# Mutational analysis of a nanobody against a PPOX class oxidoreductase

An aspartate set between a valine and an isoleucine placed a negative charge in an otherwise hydrophobic stretch of strand. It marked the site addressed here by a nanobody, on a PPOX class F420-dependent oxidoreductase from Actinomycetota.

Target sequence: MTLPQGLLELLTQPSPCYIATTMPDGSPQLTQTWVDTDGEHVLINTMQGFQKIKNIHRDPRVALNISDPSNPSRYFSVRGRVVDITTDGAVDHIEKLAQRYLGTPYPWYGGRDQVRLLLTIEADRIGGMG

Starting nanobody: EVQLVESGGGVVQPGGSLRLSCAASGFIYIIGTMYWYRQAAGIERELIASIRVSGSTNYADSVKGRFTISRDNSENTMYLQMNSLRAEDTGLYYCVKAKRYTRAEKPPESDAHWGQGTLVTVSS

Predicted complex (target, then binder):
């Protein structure tokens, strides 16, 4: 699905983002995350071992809220699926996001031996007040 | 450490069946486009099957109707069910995952994770 220009704009800023995944019992789990795009997909970066990764591995359906950091009433709602999980380029990617969101190198919460994962999300439906 | 490990190869008679498995270990996830290649002696590697996350599959003409690719995300494992095996199916079978998401029919070989291969021999 083509991403609307307003969403692409937010995906290249330090926009607040929440991702929902499905627990084994079917209940939702909601967590904060940093967000990016390659122009066609929504990208997120996370650490191996987090519950959200276990959830996605079992059920790749996700939902996201991406809000405008300058206008909290402006947001996009995305329902989609994770279409790829990779370690390739994931360290460079989290450093890029740390520079965008924090203005510093990534602090490596939990240690430098953690494994970063880059997730590619294909949008199925897009809504919100954008 | 990033590894794809094939298993299930062996010796089988013509007309027989085998099921190959590709277990991803280390930090490879099979969520993404996955591929099976094979290589017979003296021949270049041949792409024989692919599966996208959508479940959409593609097969080489030489195996279509006889081979079925599938995956089990919960076990991080891909499979190739091979039926009605023929002598020309003899070869080394590799599982492959592109390092980056692609909709392309083939991954660039230098930009993919490759298993070590499992040998299939079809002979009487």
């Amino acid at each position: 699905m083509t991403l609307p220009q307003g969403l692409l704009e937010l995906l290249t800023q330090p926009s607040p983002c929440y991702i929902a995944t499905t627990m084994p019992d079917g209940s939702p789990q909601l967590t904060q995350t940093w967000v990016d795009t390659d122009g066609e997909h929504v990208l997120i970066n996370t650490m191996q071992g987090f519950q959200k990764i276990k959830n996605i591995h079992r059920d790749p359906r996700v939902a996201l809220n991406i809000s405008d950091p300058s206008n909290p009433s402006r947001y996009f709602s995305v329902r989609g699926r994770v279409v790829d999980i990779t370690t390739d380029g994931a360290v460079d990617h989290i450093e890029k996001l740390a520079q965008r969101y924090l203005g510093t190198p990534y602090p490596w919460y939990g240690g430098r031996d953690q494994v970063r994962l880059l997730l590619t999300i294909e949008a199925d439906r897009i809504g919100g007040m954008g | 450490e990033v590894q794809l490990v094939e298993s299930g190869g062996g010796v089988v008679q013509p007309g027989g069946s085998l099921r190959l498995s590709c277990a991803a270990s280390g930090f490879i996830y099979i969520i993404g486009t996955m591929y099976w290649y094979r290589q017979a002696a003296g021949i270049e590697r041949e792409l024989i099957a692919s599966i996208r996350v959508s479940g959409s599959t593609n097969y080489a003409d030489s195996v279509k109707g006889r081979f079925t690719i599938s995956r089990d995300n919960s076990e991080n494992t891909m499979y190739l069910q091979m039926n009605s095996l023929r002598a020309e199916d003899t070869g080394l079978y590799y599982c492959v995952k592109a390092k980056r998401y692609t909709r392309a029919e083939k991954p660039p070989e230098s930009d993919a994770h490759w298993g070590q291969g499992t040998l299939v021999t079809v002979s009487s």

All structures and binding outcomes were predicted, not measured. Residues were numbered sequentially along each chain, without an antibody scheme. Every mutation was made in the binder, and each design was compared with the parent sequence, the best one up to that point.

In the starting model, the binder's CDR1 lay against the target's helix residues I53, I56 and H57 and the strand carrying D84. Binder V53 in CDR2 touched target V83, while in CDR3, K97 paired with target D84 and Y101 packed beside it.

## G32S, R100F and Y101F

Against the parent sequence, the G32S, R100F and Y101F design was predicted to be a far weaker binder. Binder G32 and R100 had only grazed the target strand, whereas Y101 had rested on target H41, V83, D84 and T120. The design could not be placed reliably. Losing the tyrosine hydroxyl or crowding the strand with serine may have mattered, but the mutations could not be separated.

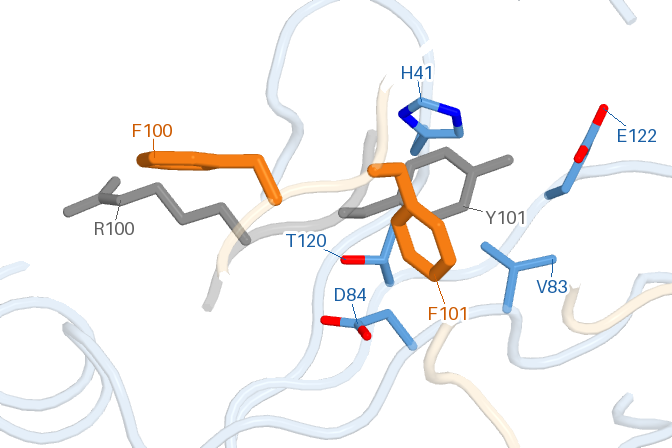
Y101F and R100F, laid onto the earlier pose near target H41, V83, D84 and T120, with old side chains gray, new ones orange and target residues blue. Here and below, any dashes link polar atoms that lie close in one sampled model; only those that persist from model to model count as bonds in the text.

## F27L, I31L and V53T

With F27L, I31L and V53T, predicted binding improved. Binder L27 kept the contact with target V115 but not Q48. L31 retained target V82 and I85, exchanging I56, H57 and D84 for P60, and binder T53 added a hydrogen bond to the backbone of target V83. No single mutation could be credited, and all three were carried forward.

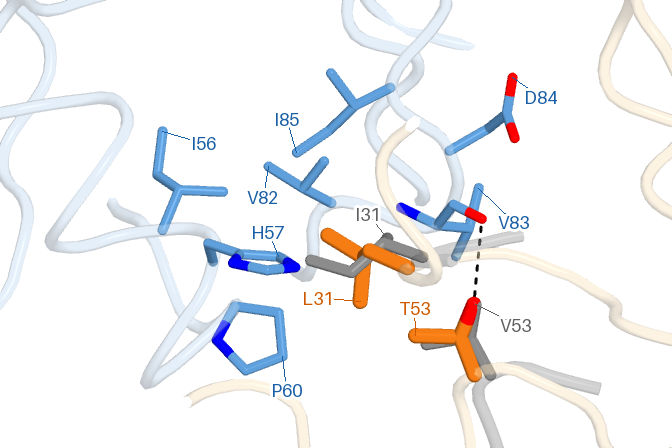
I31L and V53T beside target I56, H57, P60 and V82 to I85.

## R100N

R100N made no appreciable difference to predicted binding. Binder R100 had formed a salt bridge and a hydrogen bond with target D88, whereas asparagine made no lasting contact. Binder R103 also lost its hydrogen bond to target H41, while binder H113 gained one to target D88. The salt bridge therefore appeared dispensable, and the parent sequence was retained.

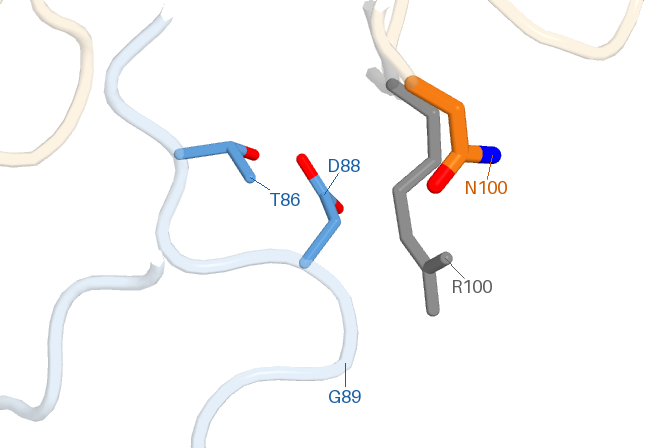
R100N near target T86, D88 and G89.

## T53V

The net result of the reversion T53V was improved predicted binding. Valine gave up the hydrogen bond to target V83 but packed against both P60 and V83. Binder L31 meanwhile left target P60 for I56, H57 and V83, and binder R100 lost its salt bridge. Since threonine and valine are similar in shape, this patch seemed to favor a methyl over a hydroxyl. The new parent sequence differed from the start by F27L and I31L.

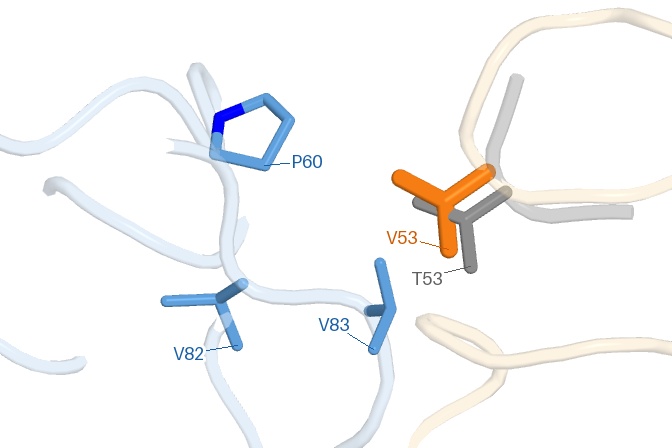
T53V beside target P60, V82 and V83.

## L31I, V53I and Y101F

The combination of L31I, V53I and Y101F was predicted to be strongly destabilizing for binding. Binder L31 had spanned the target's helix and strand, with a backbone hydrogen bond to I85, while binder V53 and Y101 had both touched target V83. No credible binding arrangement emerged, so the cause remained unresolved. Although each mutation was chemically conservative, the set was not carried forward.

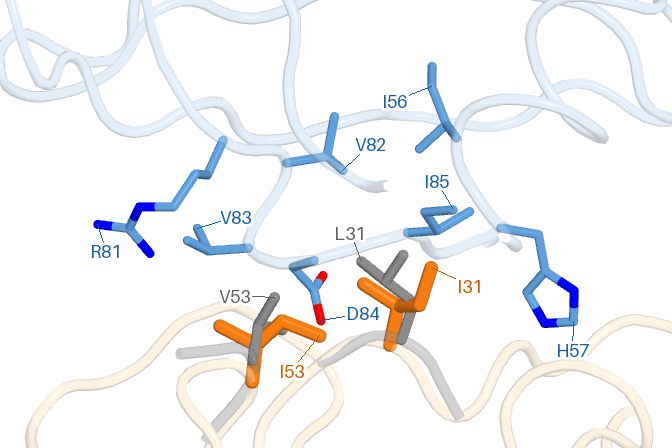
L31I and V53I with target I56, H57 and R81 to I85.

## L27F and A104R

Relative to the parent sequence, the L27F and A104R design was expected to be the weaker binder, and it was not kept. Phenylalanine added target Q48 to the existing V115 contact, binder position 104 stayed clear of the target, and binder H113 lost its hydrogen bond to target D88. Wider packing thus did not ensure a gain, though neither mutation was isolated.

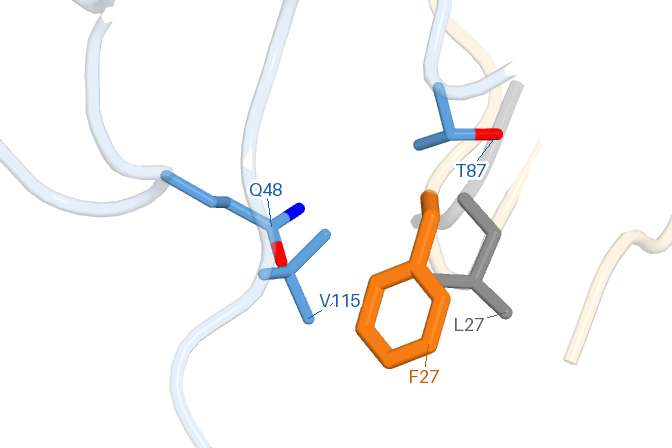
L27F near target Q48, T87 and V115.

## Y101L

In the case of Y101L, predicted binding became much worse. Tyrosine had covered target H41, V83, D84 and T120, and with leucine the nanobody found no dependable placement. This single mutation suggested that the partly polar patch needed the broad ring, its hydroxyl, or both. Y101 was retained.

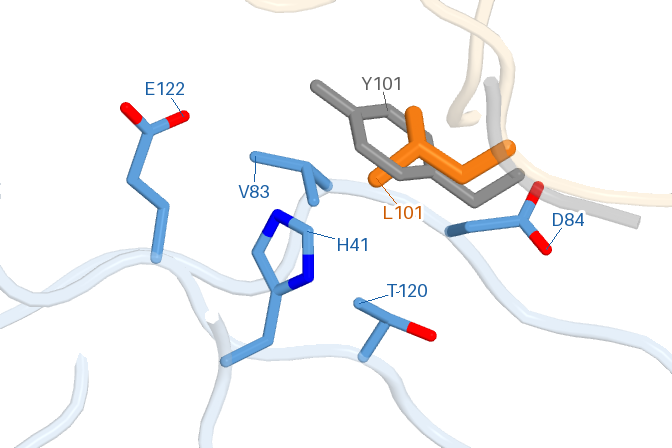
Y101L with target H41, V83, D84, T120 and E122.

## Y29N

Y29N was predicted to leave binding about the same. Tyrosine had hydrogen bonded to target Q48 and lain against I53, H57, I85 and L117, while asparagine touched only Q48 and I53. Binder L31 also lost target I56, V82 and V83. The contacts did not explain why so much lost packing was tolerated. The parent sequence kept Y29.

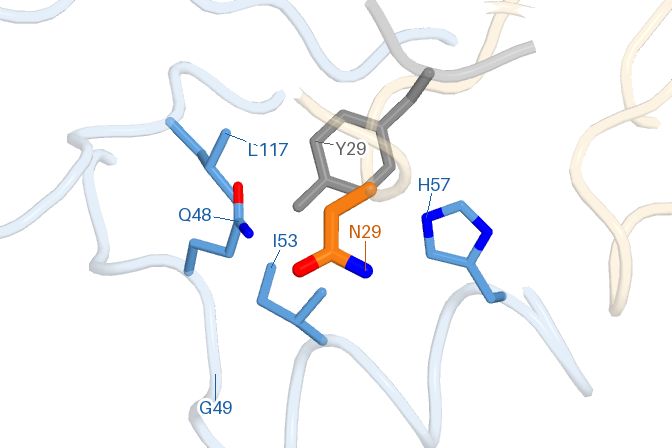
Y29N, with the old binder laid onto the new pose, near target Q48, I53, H57 and L117.

## L31I and R103S

Taken together, L31I and R103S gave much poorer predicted binding and were discarded. Isoleucine lost target I56, H57 and V83, along with the backbone hydrogen bond to I85. Serine replaced neither the arginine's salt bridges to target E40 and E122 nor its hydrogen bond to H41. Either loss could have been responsible, and a restored salt bridge from binder R100 to target D88 did not compensate.

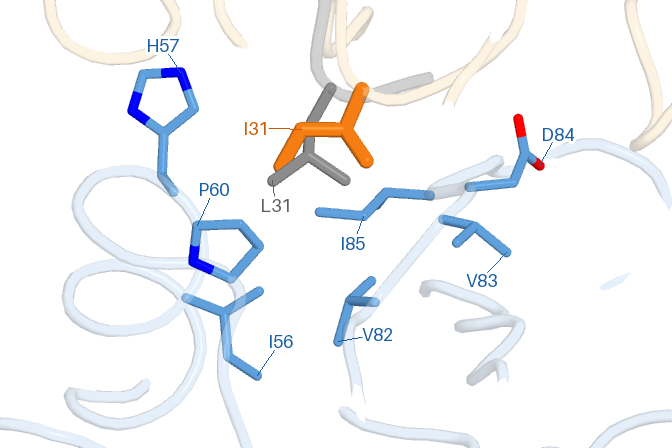
L31I among target I56, H57, P60 and V82 to I85.

## V53L

For V53L, the computed verdict was a large destabilization of binding. Leucine touched target V82 instead of P60 and V83. The disturbance reached CDR1, where binder L27 lost target V115 and binder Y29 lost its hydrogen bond to target Q48 and its packing against I85. The longer side chain may have fitted poorly enough to shift the nanobody. Valine stayed.

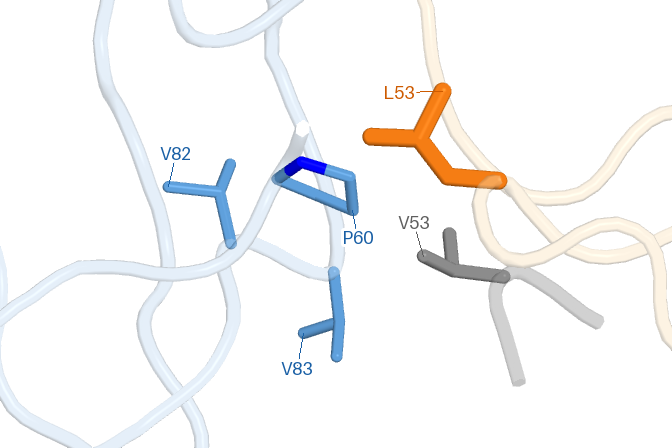
V53L beside target P60, V82 and V83.

## V53L and E109P

Compared with the parent sequence, the V53L and E109P design was modelled as far weaker, and it was set aside. Here leucine retained target P60 and V83, but binder L31 lost target V83 and D84, and binder K97 lost its hydrogen bond to the target's I85 backbone. Binder position 109 made no stable contact in either form. Leucine again coincided with disruption elsewhere, although proline may have contributed.

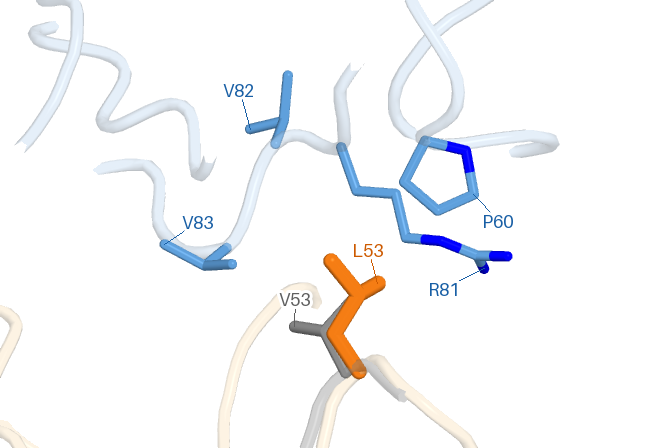
V53L with target P60, R81, V82 and V83.

## L27Q and E105P

With L27Q and E105P, binding was predicted to strengthen. Glutamine touched target V115 as leucine had, binder position 105 made no persistent contact before or after, and binder H113 lost its hydrogen bond to target D88. These contacts did not account for the gain. Proline may have stiffened CDR3 or removed a negative charge unfavorable near an acidic site, or glutamine may have suited the interface rim. Both mutations entered the parent sequence.

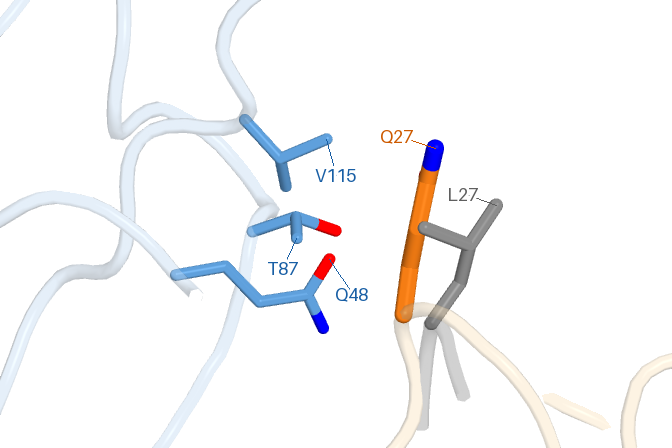
L27Q near target Q48, T87 and V115.

## Q27F, L31I and E109P

Q27F, L31I and E109P greatly impaired predicted binding and were not adopted. Binder F27 exchanged packing against target V115 for a backbone hydrogen bond to Q48, while binder G26 and Y29 lost their bonds to that residue. Binder I31 kept the backbone bond to target I85 but lost I56, V82 and V83, and binder P109 did not engage the target. Isoleucine's narrower reach was a plausible contributor.

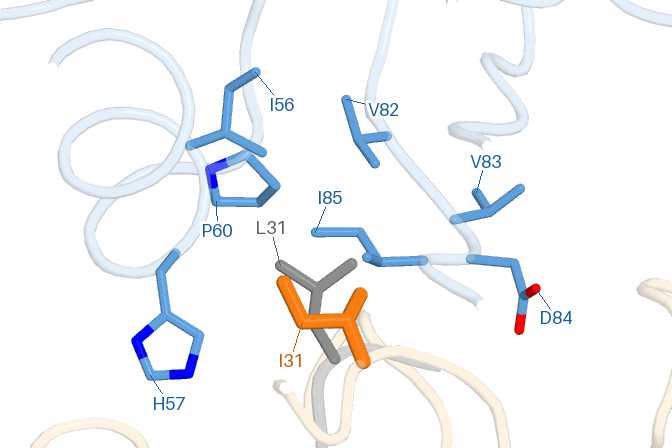
L31I with target I56, H57, P60 and V82 to I85.

## V53F, K97P and K99N

The overall effect of V53F, K97P and K99N was far poorer predicted binding, leaving the parent sequence unchanged. No trustworthy complex was obtained. Proline could not have supplied the lysine's salt bridge to target D84 or its hydrogen bond to I85, and phenylalanine was probably too bulky beside target P60 and V83. Binder K99 had also contacted target T86 and D88, so several explanations remained open.

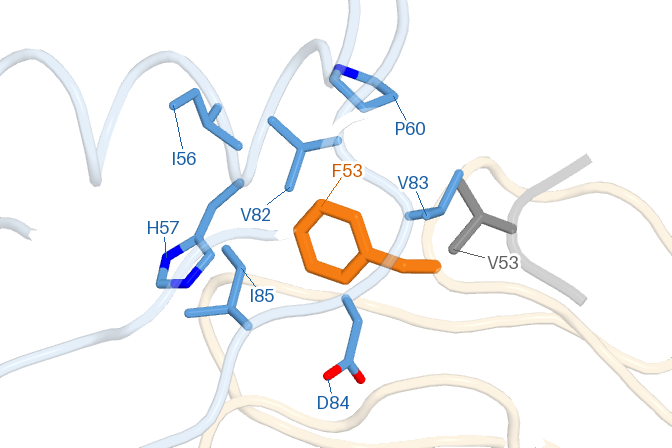
V53F near target I56, H57, P60 and V82 to I85.

## G32Y, V53E and Y101M

The computed verdict on G32Y, V53E and Y101M was severe destabilization of binding, and the design was dropped. It had no convincing position on the target. Possible causes included a large ring where glycine had skimmed target V83 and D84, a charge against nonpolar target P60 and V83, and removal of the binder's Y101 ring.

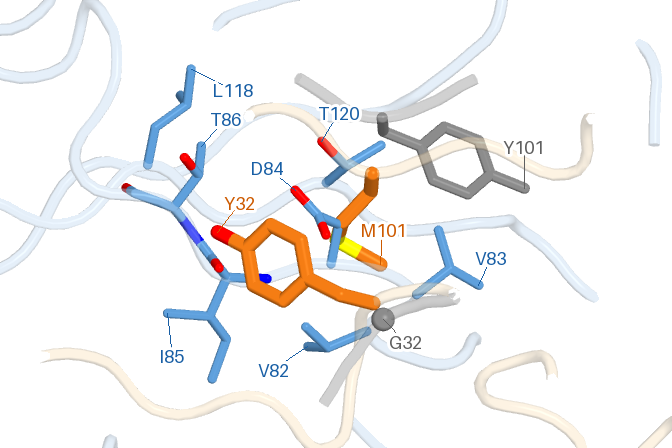
Y101M and G32Y, laid onto the earlier pose, near target V82 to T86, L118 and T120.

## The resulting nanobody and the preferences of the site

The best design came from the L27Q and E105P step and differed from the start by F27Q, I31L and E105P. It was predicted to bind far better than the starting nanobody, although its modelled interface was only moderately confident.

Final sequence: EVQLVESGGGVVQPGGSLRLSCAASGQIYILGTMYWYRQAAGIERELIASIRVSGSTNYADSVKGRFTISRDNSENTMYLQMNSLRAEDTGLYYCVKAKRYTRAPKPPESDAHWGQGTLVTVSS

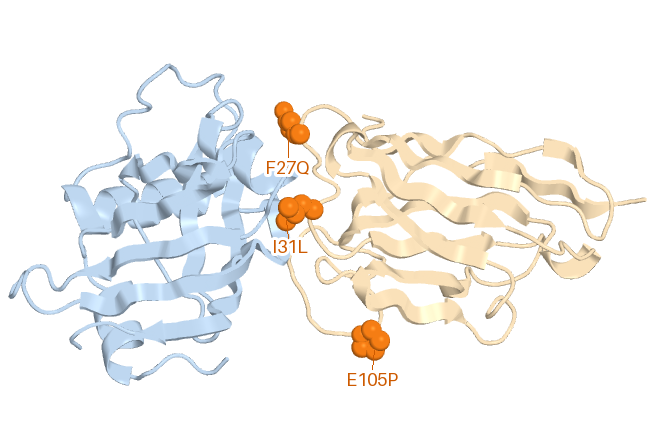
The final complex, with the target pale blue, the binder pale orange and side chains that differ from the start as orange spheres.

The predictions favored closely fitted side chains around the target strand from V82 to I85. Leucine at binder position 31 bridged this strand and the helix, valine at 53 met target P60 and V83, and tyrosine at 101 covered target H41, V83, D84 and T120. Single mutations supported the valine and tyrosine, whereas the preference for leucine over isoleucine rested on combined changes. The favored designs also kept positive charges at binder K97 and R103, facing target D84 and the E40 and E122 pair respectively, though neither was tested alone.

Binder positions 29 and 100 tolerated asparagine, and glutamine at 27 with proline at 105 was favorable as a pair. The predictions argued chiefly against making position 53 larger or more polar, replacing Y101 and, less certainly, returning to isoleucine at 31 or removing the charges of K97 and R103.